# Editing a nanobody against ferredoxin

Target, ferredoxin from Pseudomonadota: MFVILTSKPGQYRTQPNADIALCEAWDYHFCGRLLAHFAVGELLRETKVQVIEEGPGGTTNRVPSKFLERFDSLEQARQELQHLCQFGALDATLTAAPLPAPSAA

Starting nanobody binder, numbered sequentially along its chain: EVQLLESGGGEVQPGGSLRLSCAASGFTVSDSTLSWYRQAPGKQREWVSEIDTKGRTLYAESVKGRFTISRDNAKNTLYLQMSSLRAEDTAVYYCAKESWGGGLLLFYHWGQGTLVTVKP

This is the structural model for those sequences.
């Protein structure tokens, strides 16, 4: 099963861990700005991912992986992301990004 | 049903000011990330400003210091206060509601737009 870890630059980041084998990552640009970052990975076992709120006073939430949308294949996960580029005349693109460094935990 | 209705556009001299409003229905403005976008004739739609659910604001570099985004939760309305207007600010201005559906589908709800014309 594959999952997508979403981060929104300036608001929050979703930190990968050893229970998710990262496969690919994407930067999503929408109407002239970087709107989101997606990391796609294989869920090796049920886990909790850290969602870290950026900025002063930001909190960390631990989200059980059972609440993540799941895909049967990497291709199905990738196709889900590709729907984000189908906004008609609006400028929406995915650009390959480096995999984030895994957590030292 | 989510609906967004912009108003407050019009003609203004350079250096002038306008306040745009976006009346929202079908959702609570404080529960969503809301944005202003604009589209000048013959150009791509571009992001202008954003306010998130915690009230944090972001601005495109071209409008920083001149535009202020805000909301009034009691009136369920988003605002854009525009000051020091320039000819290059001439555009149709859209408010937008960002939504993330199940499976991380991103979609936007848009208003119909309001025209701002800065006359030389």
């Amino acid at each position: 099963m594959f999952v997508i870890l979403t981060s929104k630059p300036g608001q929050y980041r979703t930190q990968p861990n050893a229970d998710i084998a990262l496969c690919e990552a994407w930067d999503y640009h929408f109407c002239g700005r970087l709107l989101a970052h997606f990391a796609v990975g294989e869920l090796l076992r049920e886990t909790k991912v850290q969602v870290i709120e950026e900025g002063p006073g930001g909190t960390t939430n631990r989200v059980p992986s059972k609440f993540l949308e799941r895909f049967d294949s990497l291709e199905q996960a990738r196709q889900e992301l590709q729907h984000l580029c189908q906004f008609g005349a609006l400028d929406a693109t995915l650009t390959a990004a480096p995999l984030p460094a895994p957590s030292a935990a | 049903e989510v609906q967004l209705l912009e108003s407050g556009g019009g003609e203004v001299q350079p250096g002038g000011s306008l306040r745009l409003s976006c009346a929202a229905s079908g959702f609570t403005v404080s529960d969503s990330t809301l944005s202003w976008y604009r589209q000048a004739p013959g150009k791509q739609r571009e992001w202008v400003s954003e306010i998130d659910t915690k009230g944090r604001t972001l601005y495109a570099e071209s409008v920083k210091g001149r535009f202020t985004i805000s909301r009034d939760n009691a009136k369920n309305t988003l605002y854009l206060q525009m000051s020091s207007l320039r000819a290059e600010d001439t555009a149709v201005y859209y408010c937008a509601k960002e939504s993330w559906g199940g499976g991380l589908l991103l979609f936007y709800h848009w208003g119909q737009g309001t025209l701002v014309t800065v006359k030389p």

All structures here are computed models, and every binding outcome is predicted from them rather than measured.

## Trial 1

Binder F107, in CDR3, makes no lasting contact with the target. What does F107->L do?

Result: The variant scores about level with the starting design, which is retained. Leucine also finds no stable partner, so the interface probably changes little.

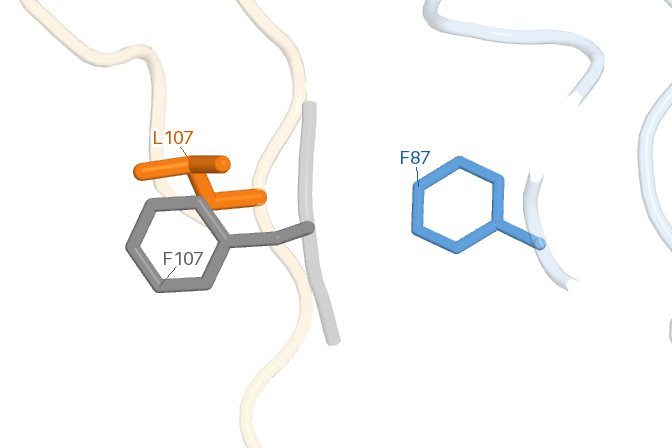
F107->L near target F87, with the old side chain gray, the new one orange and the target residue blue. Throughout, dashed lines are the polar contacts of just the one model drawn; the description keeps to bonds found in a majority of the models.

## Trial 2

In CDR2, binder E50 forms salt bridges with target K8 and R33 and hydrogen-bonds to Q11. In CDR3, L104 touches target I4, and Y108 rests on target F30 and L35. How do E50->Q, L104->T and Y108->W fare together?

Result: The calculation strongly disfavors them, and they are dropped. No reliable bound structure emerges. Removing the negative charge facing target K8 and R33 may contribute, but the effects cannot be separated.

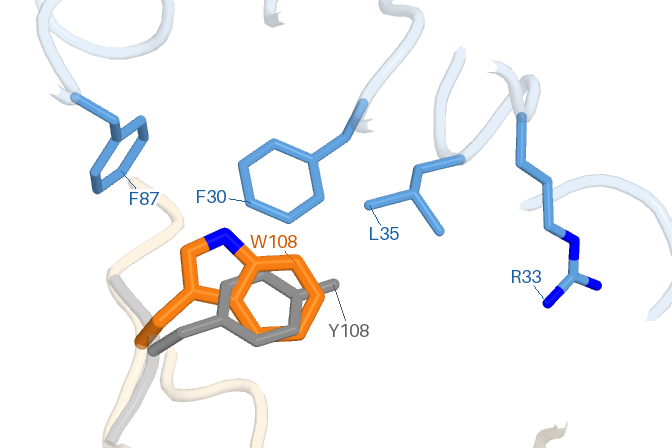
Y108->W with target F30, R33, L35 and F87.

## Trial 3

Binder K54, in CDR2, forms a salt bridge with target E53. What follows from K54->G?

Result: The variant scores below the starting design, so lysine stays. Its placement on the target is uncertain. Glycine cannot pair with target E53 and may also loosen the loop.

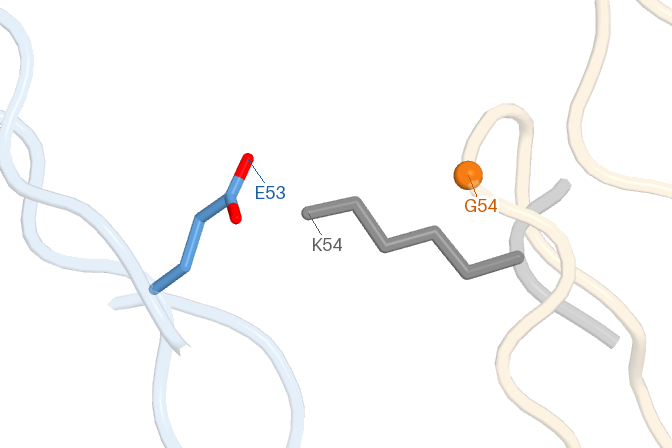
K54->G beside target E53.

## Trial 4

Binder D52 in CDR2 grazes target Q11. In CDR3, G101 has no regular partner, and Y108 lies against target F30 and L35. What happens with D52->N, G101->R and Y108->P?

Result: This combination scores far above the starting design and is carried forward as the best design so far. N52 hydrogen-bonds to and packs against target Q11, R101 forms salt bridges with target E69 and E80, and P108 keeps the contact with target F30.

Nearby, binder L58 now meets target G10 and Q11, while binder R56 gains contact with Q11 and loses its hydrogen bond to the target E54 backbone. Better charge pairing and a closer CDR2 fit plausibly help, though no edit can be credited alone.

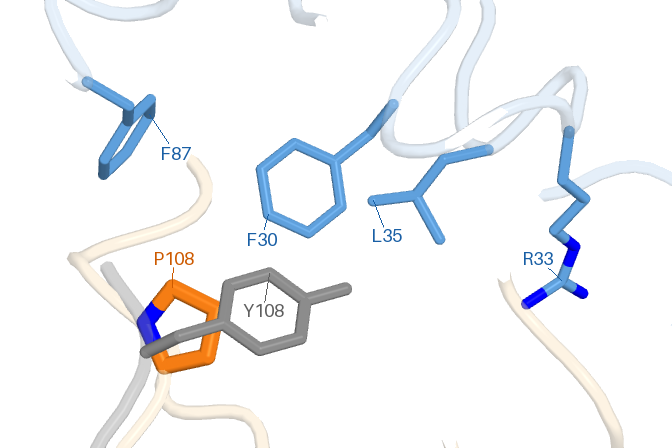
Y108->P with target F30, R33, L35 and F87.

## Trial 5

Binder L104, in CDR3, now sits against target I4, F38, E69 and E80. How does L104->M compare?

Result: The calculation has no clear preference, and leucine stays. Methionine loses target F38 but reaches L81 and L84, perhaps an even exchange of hydrophobic contact.

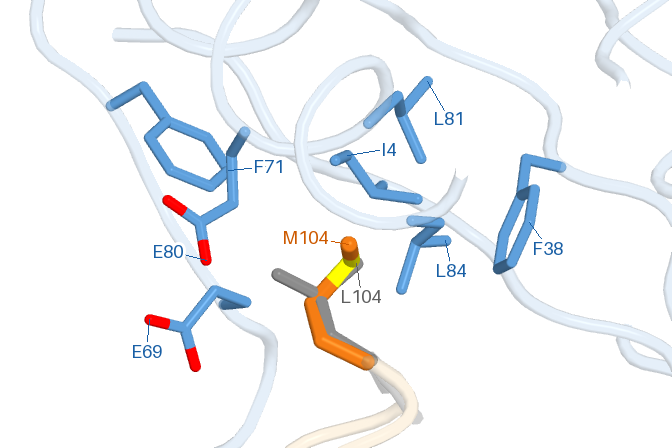
L104->M among target I4, F38, E69, E80, L81 and L84.

## Trial 6

Binder L34, in CDR1, has no sustained target contact. What is the effect of L34->M?

Result: It scores about the same as the best design so far and is not adopted. Methionine does not engage the target either, which likely explains the tie.

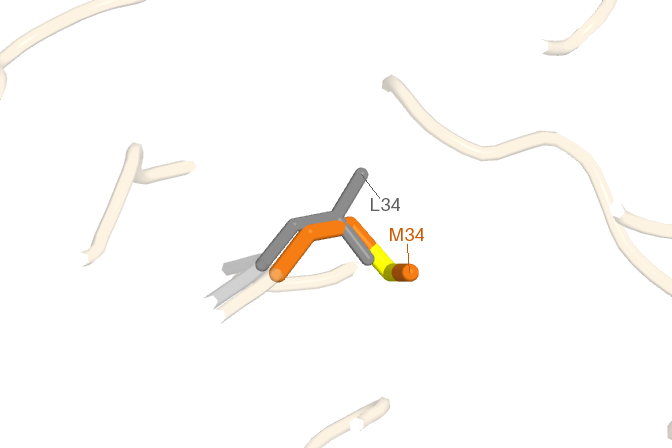
L34->M, with no target residue near enough to draw.

## Trial 7

In CDR2, binder K54 pairs with target E53, and L58 touches target G10 and Q11. In CDR3, W100 lies on target T6 and K8. What comes of K54->H, L58->N and W100->L?

Result: The set scores far below the best design so far and is discarded. The complex cannot be modeled with confidence. Weaker charge pairing and smaller nonpolar surfaces are possible causes.

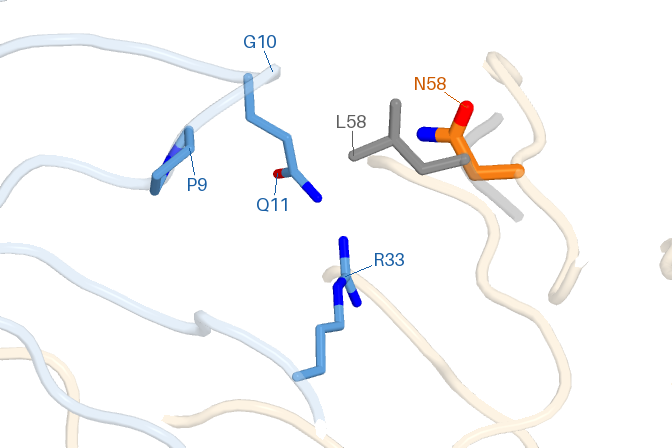
L58->N with target P9, G10, Q11 and R33.

## Trial 8

Binder R56, in CDR2, hydrogen-bonds to the target G10 backbone and touches Q11 and E54. Binder K54 pairs with target E53, and W100 covers target T6 and K8. How do K54->H, R56->Y and W100->I perform?

Result: They are strongly disfavored by the calculation and left behind. H54 makes a hydrogen bond to target E53 in place of the salt bridge, Y56 shifts to target G55 and P56, and I100 loses steady contact. Any of these changes could contribute.

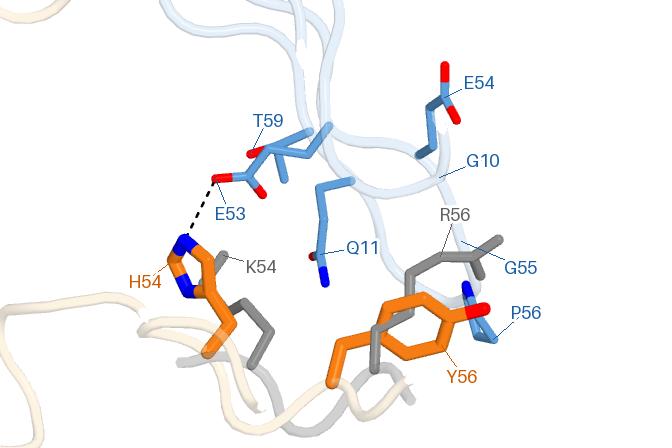
R56->Y and K54->H with target G10, Q11, E53, E54, G55 and P56.

## Trial 9

Binder L105, in CDR3, lightly brushes target Y28, L35 and L84. What does L105->P do?

Result: The calculation favors this edit, and it joins the best design so far. Proline settles against target Y28, L35, F38 and L84, and binder W100 gains contact with target L35. The compact proline ring probably fits this hydrophobic patch while holding the loop in a suitable shape.

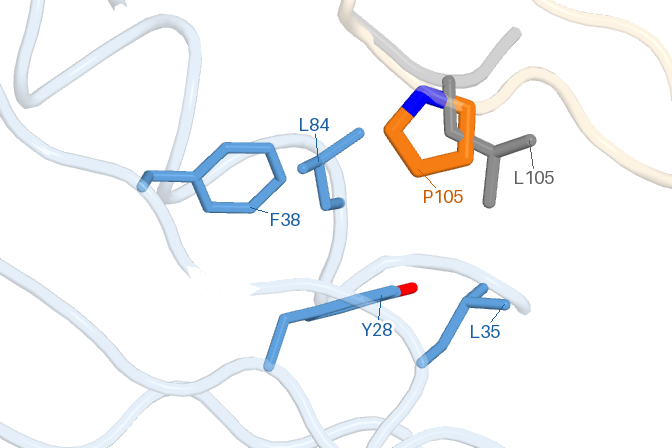
L105->P among target Y28, L35, F38 and L84.

## Trial 10

Binder T33 in CDR1 grazes target K8. In CDR3, W100 contacts target T6, K8 and L35, and the G103 backbone hydrogen-bonds to target T6. What follows from T33->D, W100->M and G103->Y?

Result: The variant scores below the best design so far and is set aside. D33 forms a salt bridge with target K8, and Y103 keeps the backbone bond while reaching target V63. However, M100 only skims target Y12, and binder P105 loses target Y28 and L84. The lost packing seems to outweigh the gains.

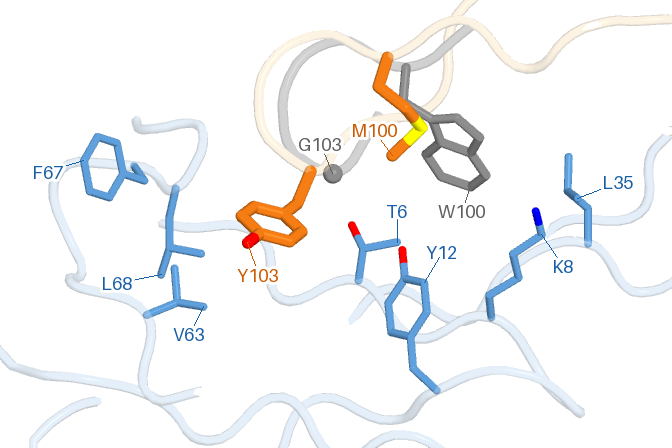
G103->Y and W100->M with target T6, K8, Y12, L35 and V63.

## Trial 11

Binder R56 in CDR2 contacts target G10, Q11 and E54. In CDR3, L104 meets target I4, F38, E69 and E80, and P105 meets target Y28, L35, F38 and L84. How do R56->H, L104->N and P105->Y fare?

Result: Strongly disfavored by the calculation, they are dropped. H56 hydrogen-bonds to the target P56 backbone and N104 to target E69, while Y105 retains only target L35 and L84. Binder W100 also loses target K8 and L35. The new polar bonds probably cannot replace the hydrophobic fit.

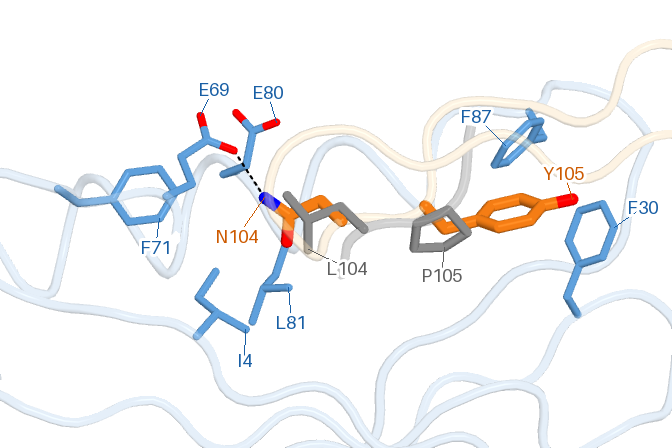
P105->Y and L104->N with target I4, F30, E69, F71, E80, L81 and F87.

## Trial 12

Binder T53, in CDR2, has no consistent target partner. What is the effect of T53->S?

Result: The two designs score about equally, and threonine stays. Serine makes no steady contact either, so the missing methyl group appears unimportant.

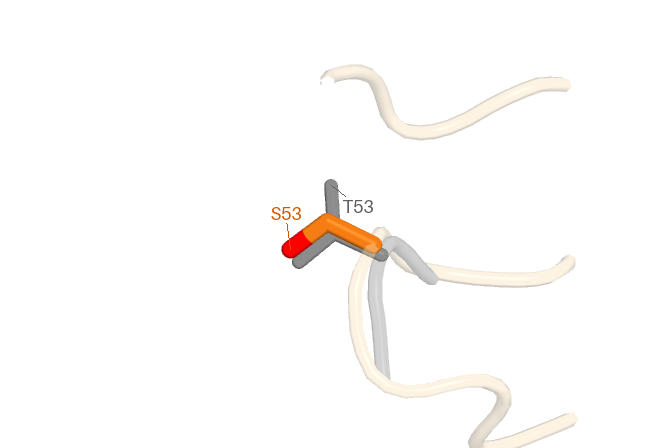
T53->S, with no target residue close enough to show.

## Trial 13

Binder G103, in CDR3, hydrogen-bonds through its backbone to target T6. What happens with G103->L?

Result: Leucine scores below glycine and is not kept. The backbone bond survives, but binder W100 loses target K8 and L35, and binder P105 loses target Y28. A bulky side chain here may distort the loop, consistent with the packing lost in the variant carrying Y103.

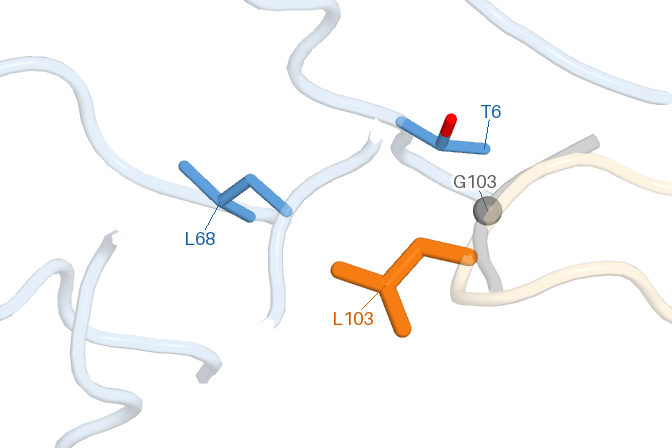
G103->L with target T6 and L68.

## Trial 14

Binder R56 in CDR2 touches target G10, Q11 and E54. In CDR3, E98 forms a salt bridge with target K8, and P105 rests on target Y28, L35, F38 and L84. What comes of R56->K, E98->D and P105->D?

Result: Together they score far below the best design so far, which stands. There is no dependable bound model to inspect. Putting a charged aspartate against a hydrophobic patch is a plausible cost, though it is not tested alone.

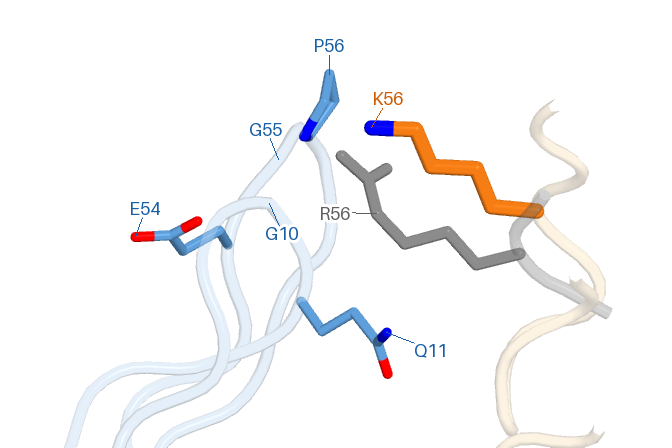
R56->K with target G10, Q11, E54, G55 and P56.

## Trial 15

The ring of binder P105, in CDR3, contacts target Y28, L35, F38 and L84. How does P105->G compare?

Result: The calculation strongly disfavors glycine, so proline remains. G105 holds no steady contact, binder G103 loses its bond to target T6, and binder R56 leaves target E54. Removing the ring likely sacrifices both packing and loop rigidity.

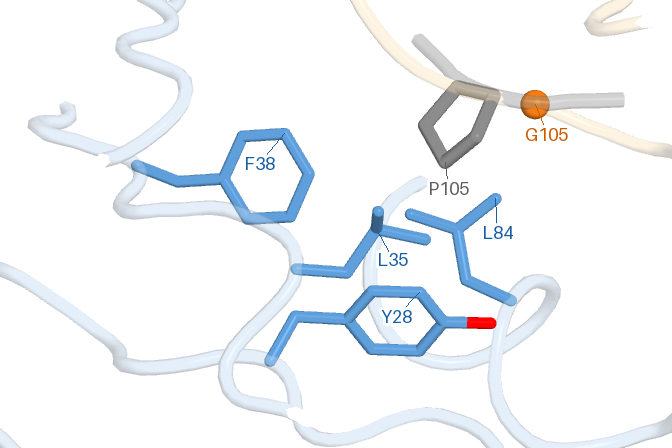
P105->G among target Y28, L35, F38 and L84.

## Trial 16

Binder E98, in CDR3, makes a salt bridge with target K8. What does E98->Q do?

Result: It scores below the best design so far and is discarded. Glutamine loses the bridge and merely brushes target L35. Binder E50 also loses its bridge to target K8, and binder N52 and K54 lose packing against target Q11 and E53, respectively. Since glutamine is close to glutamate in size, charge is probably what matters.

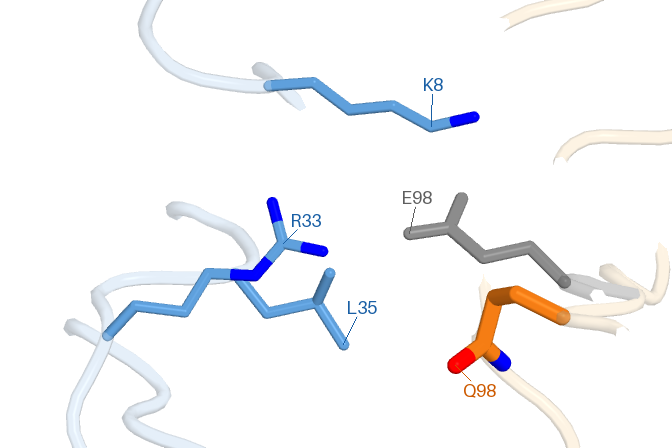
E98->Q with target K8, R33 and L35.

## Trial 17

Binder N52, in CDR2, lies against target Q11 and hydrogen-bonds to it. What follows from N52->H?

Result: Histidine is disfavored by the calculation, and asparagine stays. H52 touches target Q11 without the hydrogen bond. Binder E50 and R56 lose their Q11 contacts, and binder K54 loses packing against target E53, although binder E98 gains a salt bridge with target R33. The larger ring may upset the polar network around Q11.

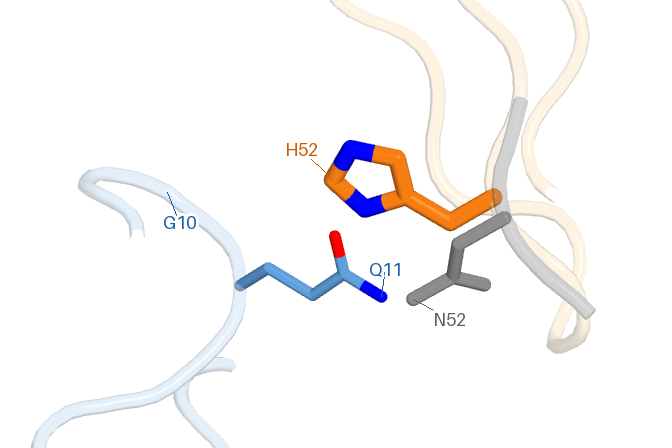
N52->H with target G10 and Q11.

## Trial 18

Binder L58 in CDR2 touches target G10 and Q11. In CDR3, L104 meets target I4, F38, E69 and E80, and F107 now rests on target F87 and L90. How do L58->N, L104->Y and F107->P perform?

Result: They score below the best design so far and are not adopted. N58 loses steady contact, and P107 keeps only target F87. Y104 hydrogen-bonds to target E80 and packs against E80 and L84, leaving I4 and F38.

Elsewhere, binder N52 loses target Q11, while binder R56 and E98 gain polar contacts with target E54 and R33, respectively. Reduced nonpolar packing and a looser hold on Q11 may outweigh those gains.

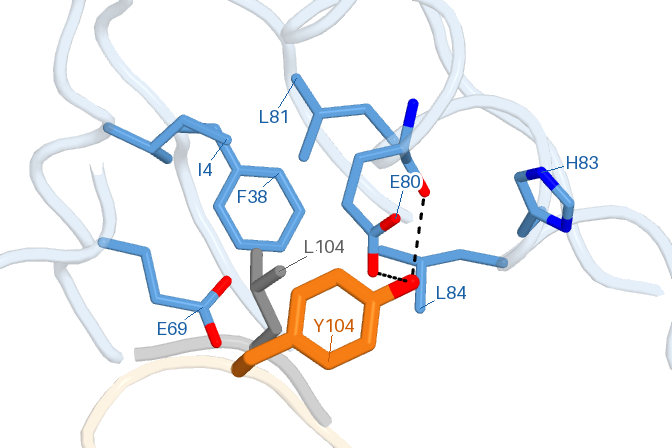
L104->Y with target I4, F38, E69, E80 and L84.

## What this target wants from a binder

The best design overall carries D52->N, G101->R, L105->P and Y108->P. It scores far above the start, and its interface is predicted with confidence.

Final sequence: EVQLLESGGGEVQPGGSLRLSCAASGFTVSDSTLSWYRQAPGKQREWVSEINTKGRTLYAESVKGRFTISRDNAKNTLYLQMSSLRAEDTAVYYCAKESWRGGLPLFPHWGQGTLVTVKP

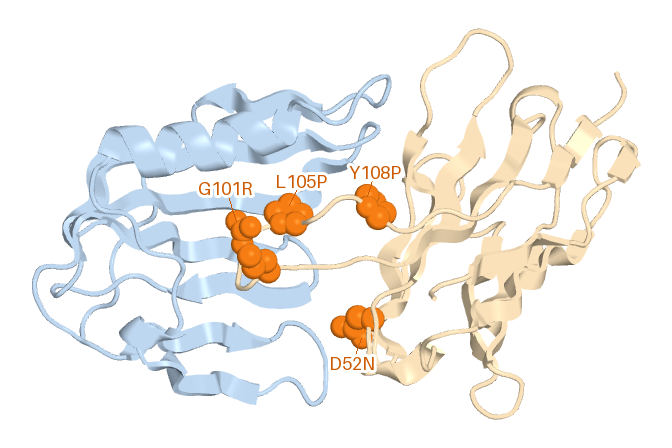
The final complex, with the target pale blue, the binder pale orange and side chains that differ from the start as orange spheres.

The predictions favor complementary charges: binder E50 and E98 facing target K8, E50 also facing target R33, K54 facing target E53, and R101 facing target E69 and E80. Single edits support K54 and E98, whereas E50 and R101 are tested only in combinations. Around target G10 and Q11, the models favor a small hydrogen-bonding amide at binder position 52, accompanied by R56 and L58.

They also favor a closely packed CDR3. Proline at 105 suits the patch of target Y28, L35, F38 and L84, glycine is preferred at 103, and either leucine or methionine serves at 104. Binder W100 covers target T6, K8 and L35, and every variant replacing it scores lower, though always alongside other edits. Binder F107 and P108, with the unedited framework residues Y37, R45, W47 and W110, extend the interface over target F30, C31, R33, F87 and L90.

The predictions argue against removing paired charges, adding bulk at binder positions 52 or 103, replacing P105, or trading hydrophobic packing for scattered polar bonds. Conservative edits at binder positions 34 and 53, which make no steady contact, bring no predicted gain.